Side-chain swaps in a nanobody against an Aeropyrum DUF424 protein

The target is a DUF424 domain-containing protein from Aeropyrum: MAMFYIRRVETPEGLVMVLVTDEDVMERAVYDEERGVRIIVSRSFYGGSLGTEADAIKTIEKADIIVLTGEKSVSIGVRMGLVNPDSVLEVKGIKQVQVFKFSY

The starting binder is a nanobody, numbered sequentially along its chain: QLQLVESGGGLVQPGGSLRLSCEASGFISSIILTGWYRQAPGKQRELVAFILNNGTTRYADSVKGRFTISRDNAKNTVYLQMNSLRPEDTAIYYCATLVRDYWGSPPLKHYWGKGTPVTVSS

Predicted starting complex, target first:
Amino acid sequence: MAMFYIRRVETPEGLVMVLVTDEDVMERAVYDEERGVRIIVSRSFYGGSLGTEADAIKTIEKADIIVLTGEKSVSIGVRMGLVNPDSVLEVKGIKQVQVFKFSY
Amino acid sequence: QLQLVESGGGLVQPGGSLRLSCEASGFISSIILTGWYRQAPGKQRELVAFILNNGTTRYADSVKGRFTISRDNAKNTVYLQMNSLRPEDTAIYYCATLVRDYWGSPPLKHYWGKGTPVTVSS
């Protein structure tokens, strides 16, 4: 049974931000020099409580802003119909997507 | 990098009006929302209003009906029109944006202006 780091944060605006991160990408850092982009999965930002996919889904359902990091976490968002495939960033095998429920 | 410059603060009598401006420069295409916040002496900073990139606005209850937030995309500027001002509106007003940051960590970050003081006094 796959587990996920799940973190819920309230922004200064009072919006709910939820981060769901695969275990195997925690504390990894990858760079794409040509595009000038990077994914740095710091525990200070992405760390949270470990939970199941069901826990992640419940938390995502209540969020305004969702950050999904790693293949399994992004796959949850895709299956929930929240992820535009064209918006998924991939850097050296690590995927991340940011979903803003108040946009487009 | 993103920079925010507030302007338009000053001294005004109760019942008067002011219009605050927050001009953004730099990586402005990554802005998700822009908000106005205020901090009175001895108090915590509080949300006044924000506007989302889709145009949706939200207001604190204390300012609803008196303040209006708006955006001019051509000028990369967010405005706060403050009408029917009261002494309790006296504060330093800060502009802030929530931004996607592909080069930083974390991937979402708030940038804050330096603030513009507003005083409502007889």
């Amino acid at each position: 049974m796959a587990m996920f780091y799940i973190r819920r944060v309230e922004t200064p605006e009072g919006l709910v931000m939820v981060l769901v991160t695969d275990e195997d990408v925690m504390e990894r850092a990858v760079y794409d020099e040509e595009r000038g982009v990077r994914i740095i999965v710091s525990r200070s930002f992405y760390g949270g409580s470990l939970g199941t996919e069901a826990d992640a889904i419940k938390t995502i359902e209540k969020a305004d802003i969702i950050v999904l990091t790693g293949e399994k976490s992004v796959s949850i968002g895709v299956r929930m119909g929240l992820v535009n495939p064209d918006s998924v960033l991939e850097v050296k095998g690590i995927k991340q997507v940011q979903v803003f429920k108040f946009s487009y | 990098q993103l920079q925010l410059v507030e302007s338009g603060g000053g001294l005004v009598q109760p019942g008067g009006s002011l219009r605050l401006s927050c001009e953004a420069s730099g990586f402005i295409s990554s802005i998700i929302l822009t908000g106005w916040y205020r901090q009175a002496p001895g108090k915590q900073r509080e949300l006044v209003a924000f506007i989302l990139n889709n145009g949706t606005t939200r207001y604190a209850d204390s300012v609803k009906g008196r303040f209006t937030i708006s955006r001019d995309n051509a000028k990369n500027t967010v405005y706060l029109q403050m009408n029917s001002l009261r002494p309790e509106d006296t504060a330093i007003y800060y502009c802030a944006t929530l931004v996607r940051d592909y080069w930083g960590s974390p991937p979402l970050k708030h940038y804050w202006g330096k603030g513009t003081p507003v005083t409502v006094s007889s």

No experiments stand behind these structures and binding outcomes; all are computed predictions.

Q: Consider swapping the binder's Asn54 to Asp in CDR2 and Trp103 to Phe in CDR3. Does this raise, lower or preserve predicted binding?

A: It roughly preserves it, so the starting design remains the current lead. Phe103 keeps tryptophan's packing against target Gly36 and its backbone hydrogen bond to Arg38, suggesting that neither needs the larger ring. Position 54 goes from marginal contact to nothing steady, and binder Tyr102 leaves target Val37.

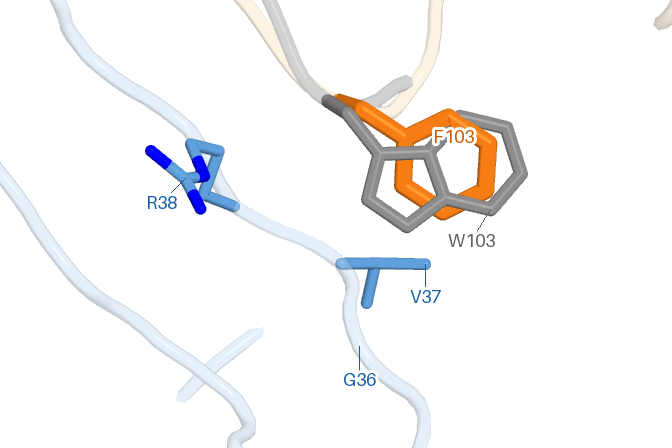
Trp103 to Phe near target Gly36 and Arg38, with the old side chain gray, the new one orange and target residues blue. Throughout, dashed lines are the polar contacts of just the one model drawn; the discussion ignores those that don't recur across predictions.

Q: Is Leu108 to Ile, in the binder's CDR3, likely to harm binding?

A: No, it is predicted to help, and this design becomes the current lead. Isoleucine keeps leucine's contacts with target Gln98 and Phe100 and adds Met17. The two side chains are equal in size, so branching nearer the backbone probably fits this largely nonpolar patch better.

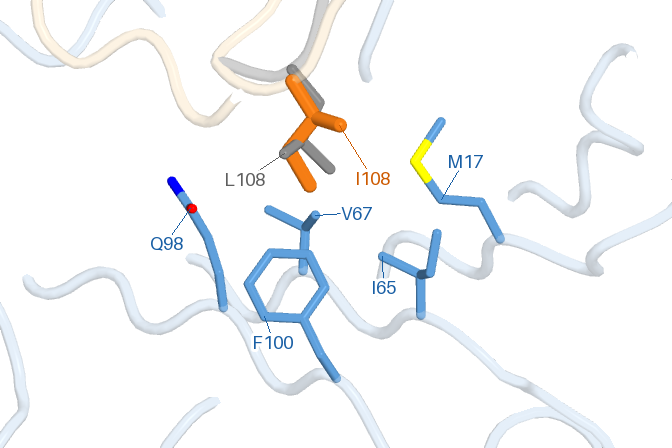
Leu108 to Ile beside target Met17, Gln98 and Phe100.

Q: Do the binder swaps Phe50 to Tyr in CDR2 and Tyr102 to Asn in CDR3 bring a gain in affinity?

A: No, predicted affinity falls sharply. Either ring at 50 rests against target Glu13, but Asn102 only grazes the target, losing the backbone-to-backbone hydrogen bond with its Arg38. Framework contacts with target Pro12 and Glu13 also go. Either swap could be responsible.

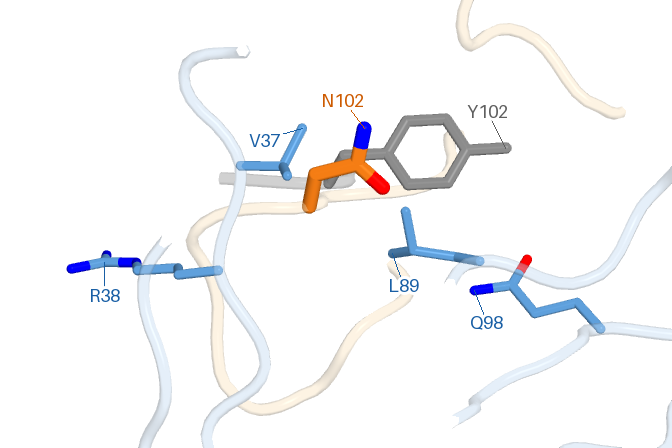
Tyr102 to Asn near target Val37, Arg38 and Leu89.

Q: Consider the binder's Ile32 to Asn in CDR1 with Pro106 to Gly in CDR3. Is modelled binding raised, lowered or preserved?

A: It is greatly lowered. Polar Asn32 keeps target Phe100 but loses Phe102, while Gly106 hardly reaches target Phe45, where proline packed. Other CDR3 contacts rearrange. Both reduced nonpolar contact and a floppier loop are plausible causes.

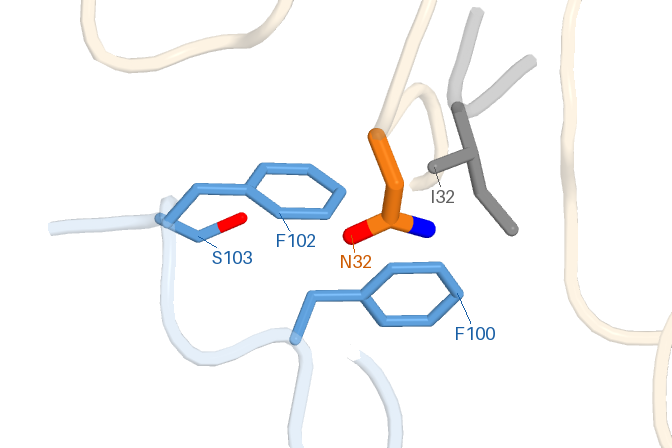
Ile32 to Asn beside target Phe100 and Phe102.

Q: Is Pro107 to Leu, in the binder's CDR3, likely to be harmful?

A: Yes, the predicted harm is large. Proline lies against Phe45 and Tyr46 in a target helix, whereas leucine meets Gln96 and Gln98 instead. Binder Ser105 and Ile108 also lose packing against target Ile40 and Met17, respectively, suggesting that proline's ring positions its neighbours.

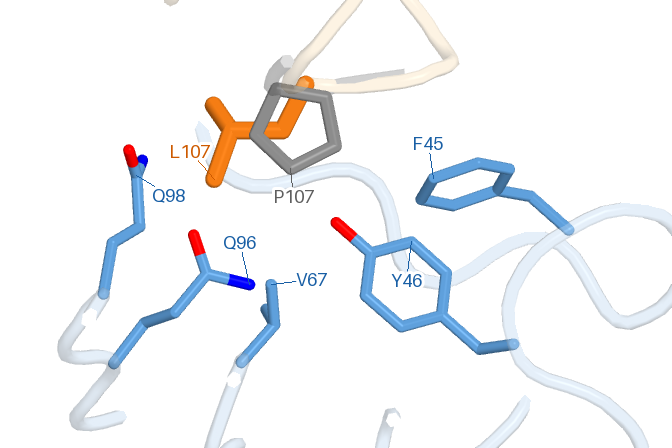
Pro107 to Leu among target Phe45, Tyr46, Gln96 and Gln98.

Q: Is the binder's Pro107 to Ala a gain-of-affinity swap?

A: No, it reduces predicted affinity, though less than leucine does. Alanine only brushes target Phe45 and Tyr46, and binder Arg100 loses its hydrogen bond to target Gln98. With both a larger and a smaller replacement doing worse, proline's shape and rigidity seem to matter.

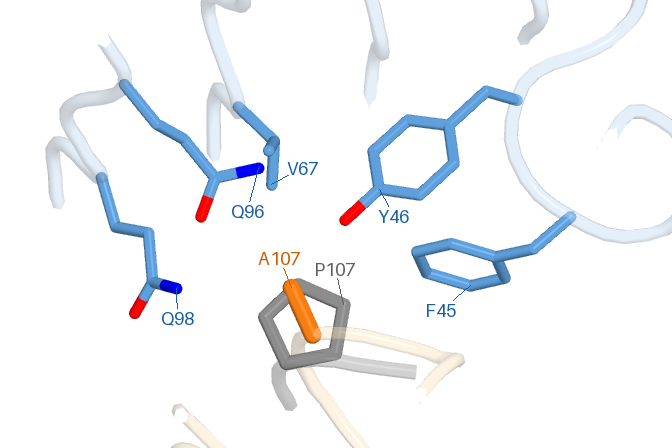
Pro107 to Ala near target Phe45, Tyr46 and Val67.

Q: Consider Leu98 to Met with Pro106 to Glu, both in the binder's CDR3. Do they raise, lower or preserve predicted binding?

A: They raise it, and both join Ile108 in the current lead. Leucine scarcely reaches target Ile65, while the longer, flexible methionine packs against both Ile65 and Thr11. Glu106 retains proline's contact with target Phe45. Methionine's reach may explain the gain, but neither swap is tested alone.

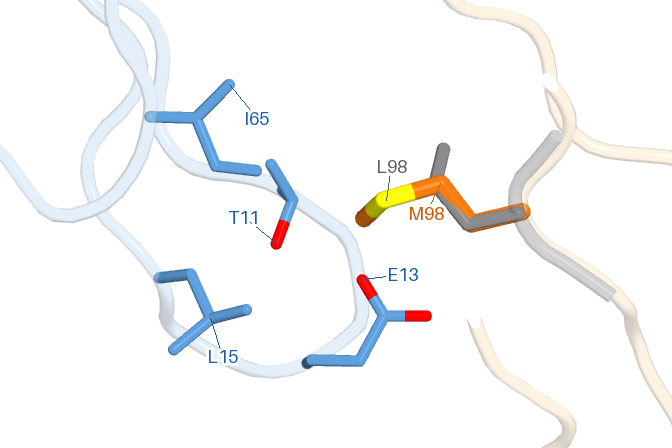
Leu98 to Met near target Thr11 and Ile65.

Q: Is Leu52 to Phe, in the binder's CDR2, likely to hurt binding?

A: Yes, it is predicted to bind less well than the current lead. Both side chains contact target Phe102, so the ring finds no new partner, and binder Tyr37 stops packing against target Glu13. The extra bulk may disturb the fit.

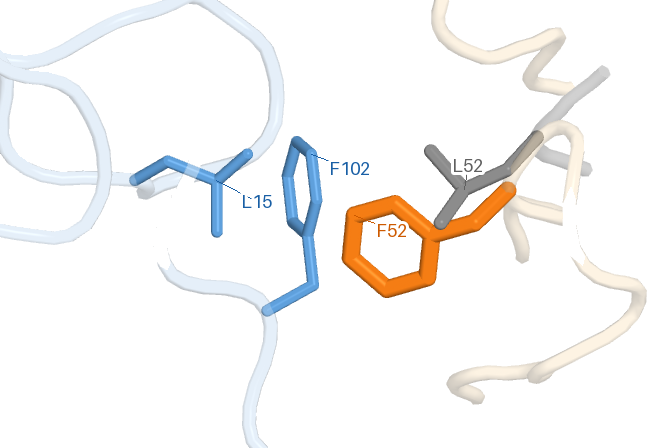
Leu52 to Phe beside target Leu15 and Phe102.

Q: Does the binder gain affinity from Leu52 to Thr together with Met98 to Val?

A: No, computed affinity drops steeply. Thr52 still meets target Phe102, but Val98 gives up target Thr11 and Ile65 and only skims Glu13. Binder Tyr102 also loses its backbone bond to target Arg38, and new contacts elsewhere do not compensate. Valine may be too short, though threonine could share the blame.

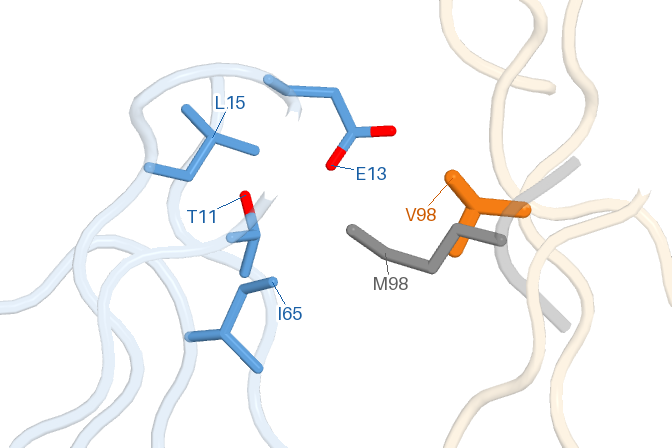
Met98 to Val near target Thr11, Glu13 and Ile65.

Q: Consider the binder's Ile108 to Phe. Does predicted binding rise, fall or hold?

A: It falls a long way. The ring keeps target Met17, Gln98 and Phe100 and adds Ile65 and Val67. However, binder Pro107 leaves target Tyr46, and binder Tyr102 loses its backbone bond to target Arg38. The larger side chain probably gains local contact by displacing the surrounding loop.

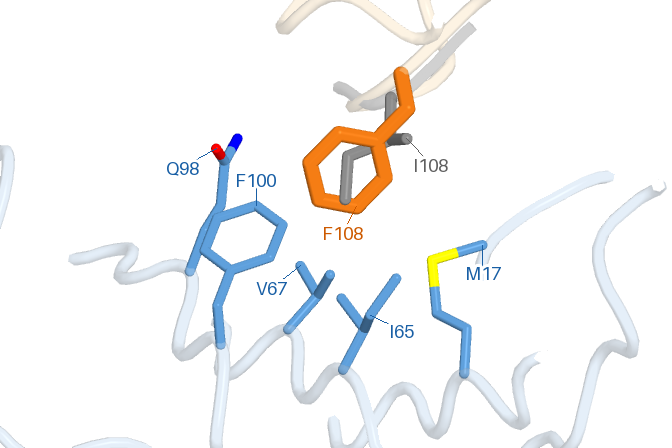
Ile108 to Phe among target Met17, Ile65, Val67 and Phe100.

Q: Is the binder's Glu106 to Asn likely to be harmful?

A: No, it is predicted to be beneficial, and Asn106 enters the current lead. Both residues pack against target Phe45, so the contact changes lie elsewhere. Binder Ile32 gains packing and Arg100 a hydrogen bond with target Tyr104, while binder Asn54 bonds to the backbone of target Ser103. In exchange, binder Met98 releases target Ile65, and binder Tyr102 releases target Arg38 and Leu89. The shorter, neutral side chain may let the binder settle differently.

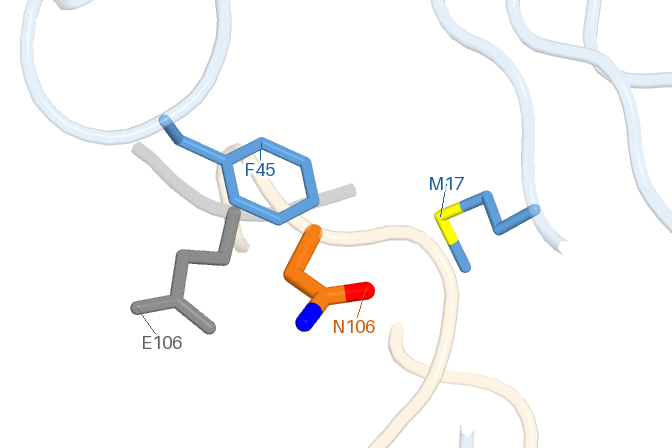
Glu106 to Asn beside target Met17 and Phe45.

Q: Are the binder's Phe50 to Met and Arg100 to Tyr, in CDR2 and CDR3, a gain-of-affinity pair?

A: No, modelled affinity is much reduced, and the binder shifts position. Residue 50 trades target Glu13 for Leu15. Tyr100 hydrogen-bonds to target Gln96, but arginine's bonds to Gln98 and Tyr104 are gone. Their loss may matter, although the two swaps' effects are entangled.

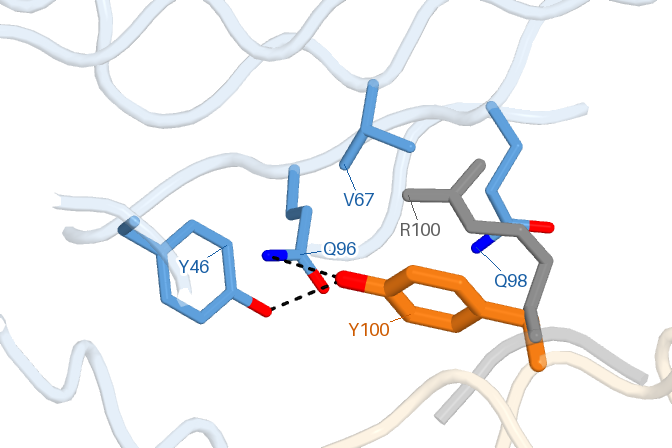
Arg100 to Tyr near target Val67, Gln96 and Gln98, with the old binder laid onto the new pose.

Q: Consider the binder's Phe50 to Tyr with His110 to Tyr in CDR3. Do they raise, lower or preserve expected binding?

A: They lower it greatly. Both positions keep their packing against target Glu13, and Tyr110 also retains histidine's hydrogen bond to it and contact with Pro12. These local contacts do not explain the drop. Farther away, binder Ile32 and Asn54 lose touch with target Tyr104.

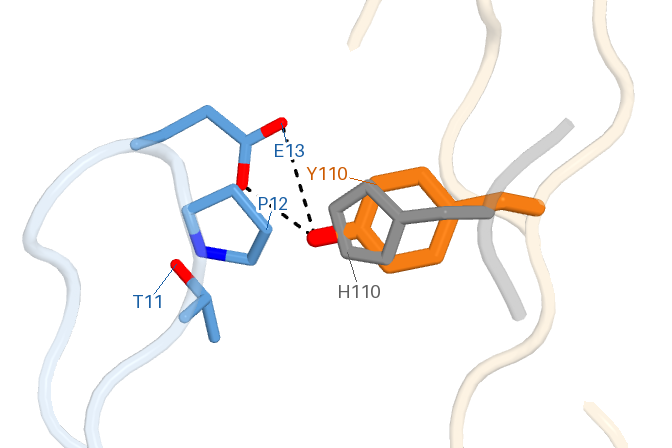
His110 to Tyr beside target Pro12 and Glu13.

Q: Is the binder's Phe50 to Trp likely to harm binding?

A: No, it is predicted to be about neutral, and the current lead keeps Phe50. Tryptophan lies against target Glu13 as phenylalanine does, although binder Tyr37 loses its packing there. The site appears to accept a larger ring without rewarding it.

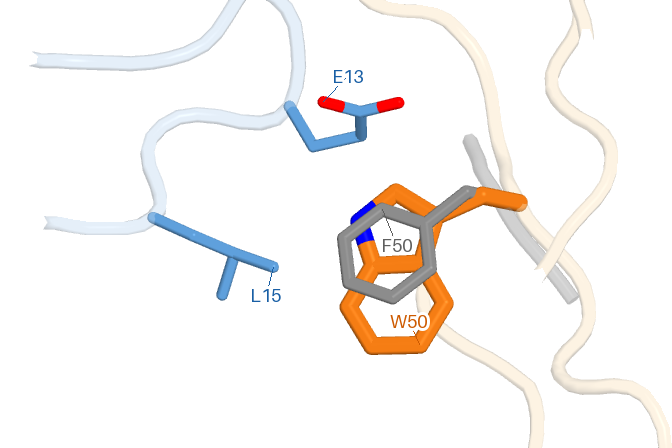
Phe50 to Trp near target Glu13 and Leu15.

Q: Is the binder's Arg100 to Phe a gain-of-affinity swap?

A: No, predicted affinity is far lower. The ring packs against target Val67 and Gln98 but cannot supply arginine's hydrogen bonds to Gln98 and Tyr104. As in the design with tyrosine here, the binder shifts and its Ile32 leaves target Phe102 and Tyr104. Arginine's long, polar side chain probably anchors the orientation.

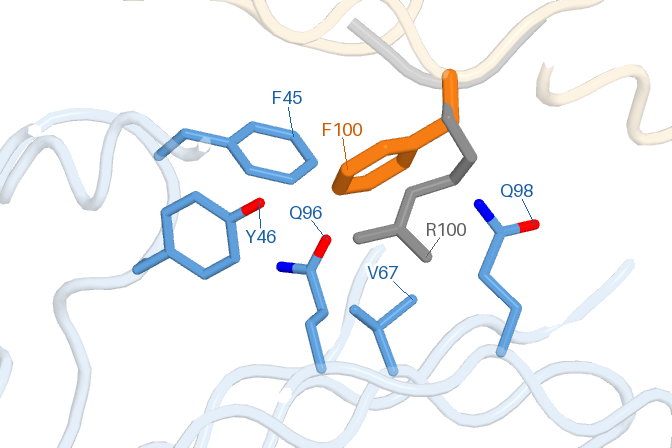
Arg100 to Phe near target Val67 and Gln98, with the old binder laid onto the new pose.

Q: Consider the binder's Leu33 to Gln in CDR1 with Met98 to Trp. Is predicted binding raised, lowered or preserved?

A: It is severely lowered. In the current lead, Leu33 contacts target Glu13 and Met98 contacts target Thr11. The variant cannot be placed reliably, so its contacts are unknown. Added polarity at 33 and crowding at 98 are only possible explanations.

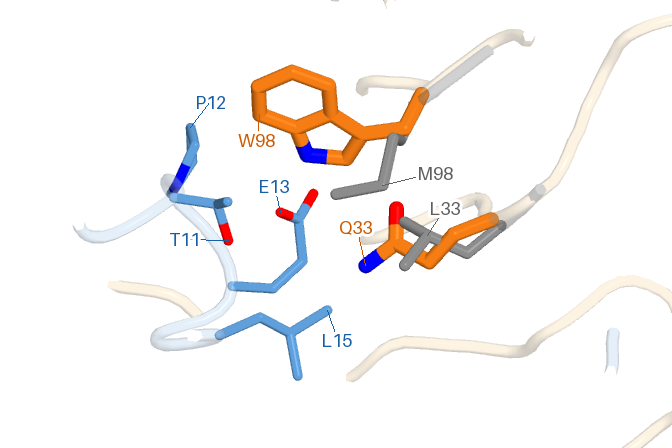
Met98 to Trp and Leu33 to Gln near target Thr11 and Glu13, with the variant laid onto the earlier design's pose.

Q: Is Gly104 to Glu, in the binder's CDR3, likely to be harmful?

A: Yes, it is predicted to be very harmful. Like glycine, glutamate makes only glancing contact with target Arg38, forming no salt bridge despite the opposite charges. Binder Ser105 gains a hydrogen bond to target Ser42, while binder Ile108 loses target Ile65. These changes hardly explain so large a drop; the loop may need glycine's backbone freedom.

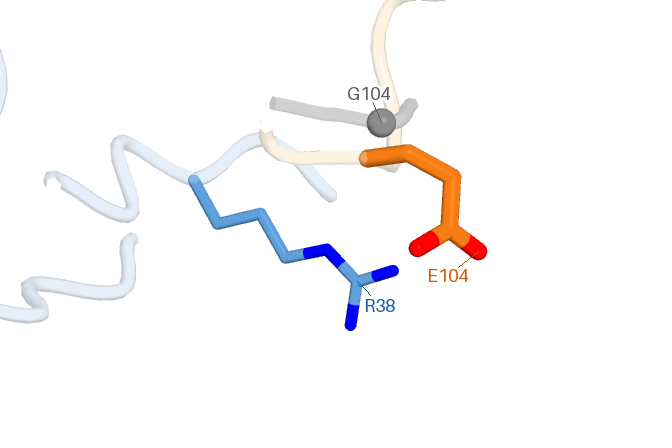
Gly104 to Glu beside target Arg38.

The best design overall carries Leu98 to Met, Pro106 to Asn and Leu108 to Ile, has a confidently modelled interface, and is predicted to bind far better than the start: QLQLVESGGGLVQPGGSLRLSCEASGFISSIILTGWYRQAPGKQRELVAFILNNGTTRYADSVKGRFTISRDNAKNTVYLQMNSLRPEDTAIYYCATMVRDYWGSNPIKHYWGKGTPVTVSS

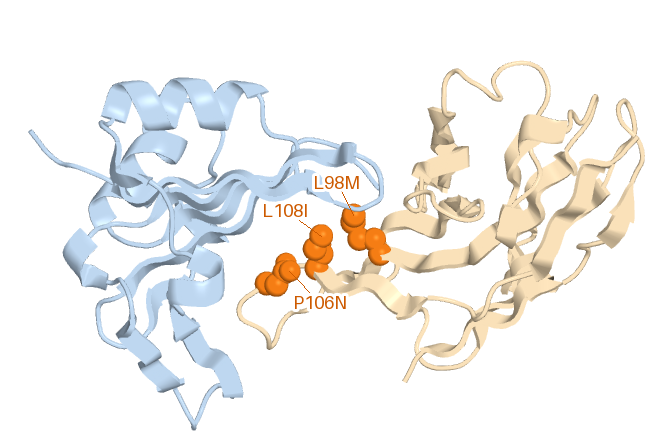
The final complex, with the target pale blue, the binder pale orange and side chains that differ from the start as orange spheres.

The predictions favor a binder whose CDR3 fits the target's nonpolar strand residues without excess bulk: branched Ile108 against target Met17, Ile65 and Phe100, rigid Pro107 against target Met17, Val67 and Gln98, and flexible Met98 reaching target Thr11. They prefer neutral Asn to Glu at 106, Gly at 104, and Arg at 100 for its hydrogen bonds to target Gln98 and Tyr104.

Around this core, the binder's aliphatic Ile32 and Leu52 meet target Phe102 and Tyr104, its Tyr37 and His110 hydrogen-bond to target Glu13, and its Trp103 and Ser105 bond to the target strand at Arg38 and Ile40. Binder positions 50 and 103 appear to accept either Phe or Trp.

The predictions argue against aromatic rings at binder positions 52, 100 and 108, and against replacing Pro107 or putting Glu at 104. Swaps seen only in losing pairs, such as Phe50 to Tyr, remain suspect but unproven. Extra local contact is no guarantee of better predicted binding when the rest of the loop loses its fit.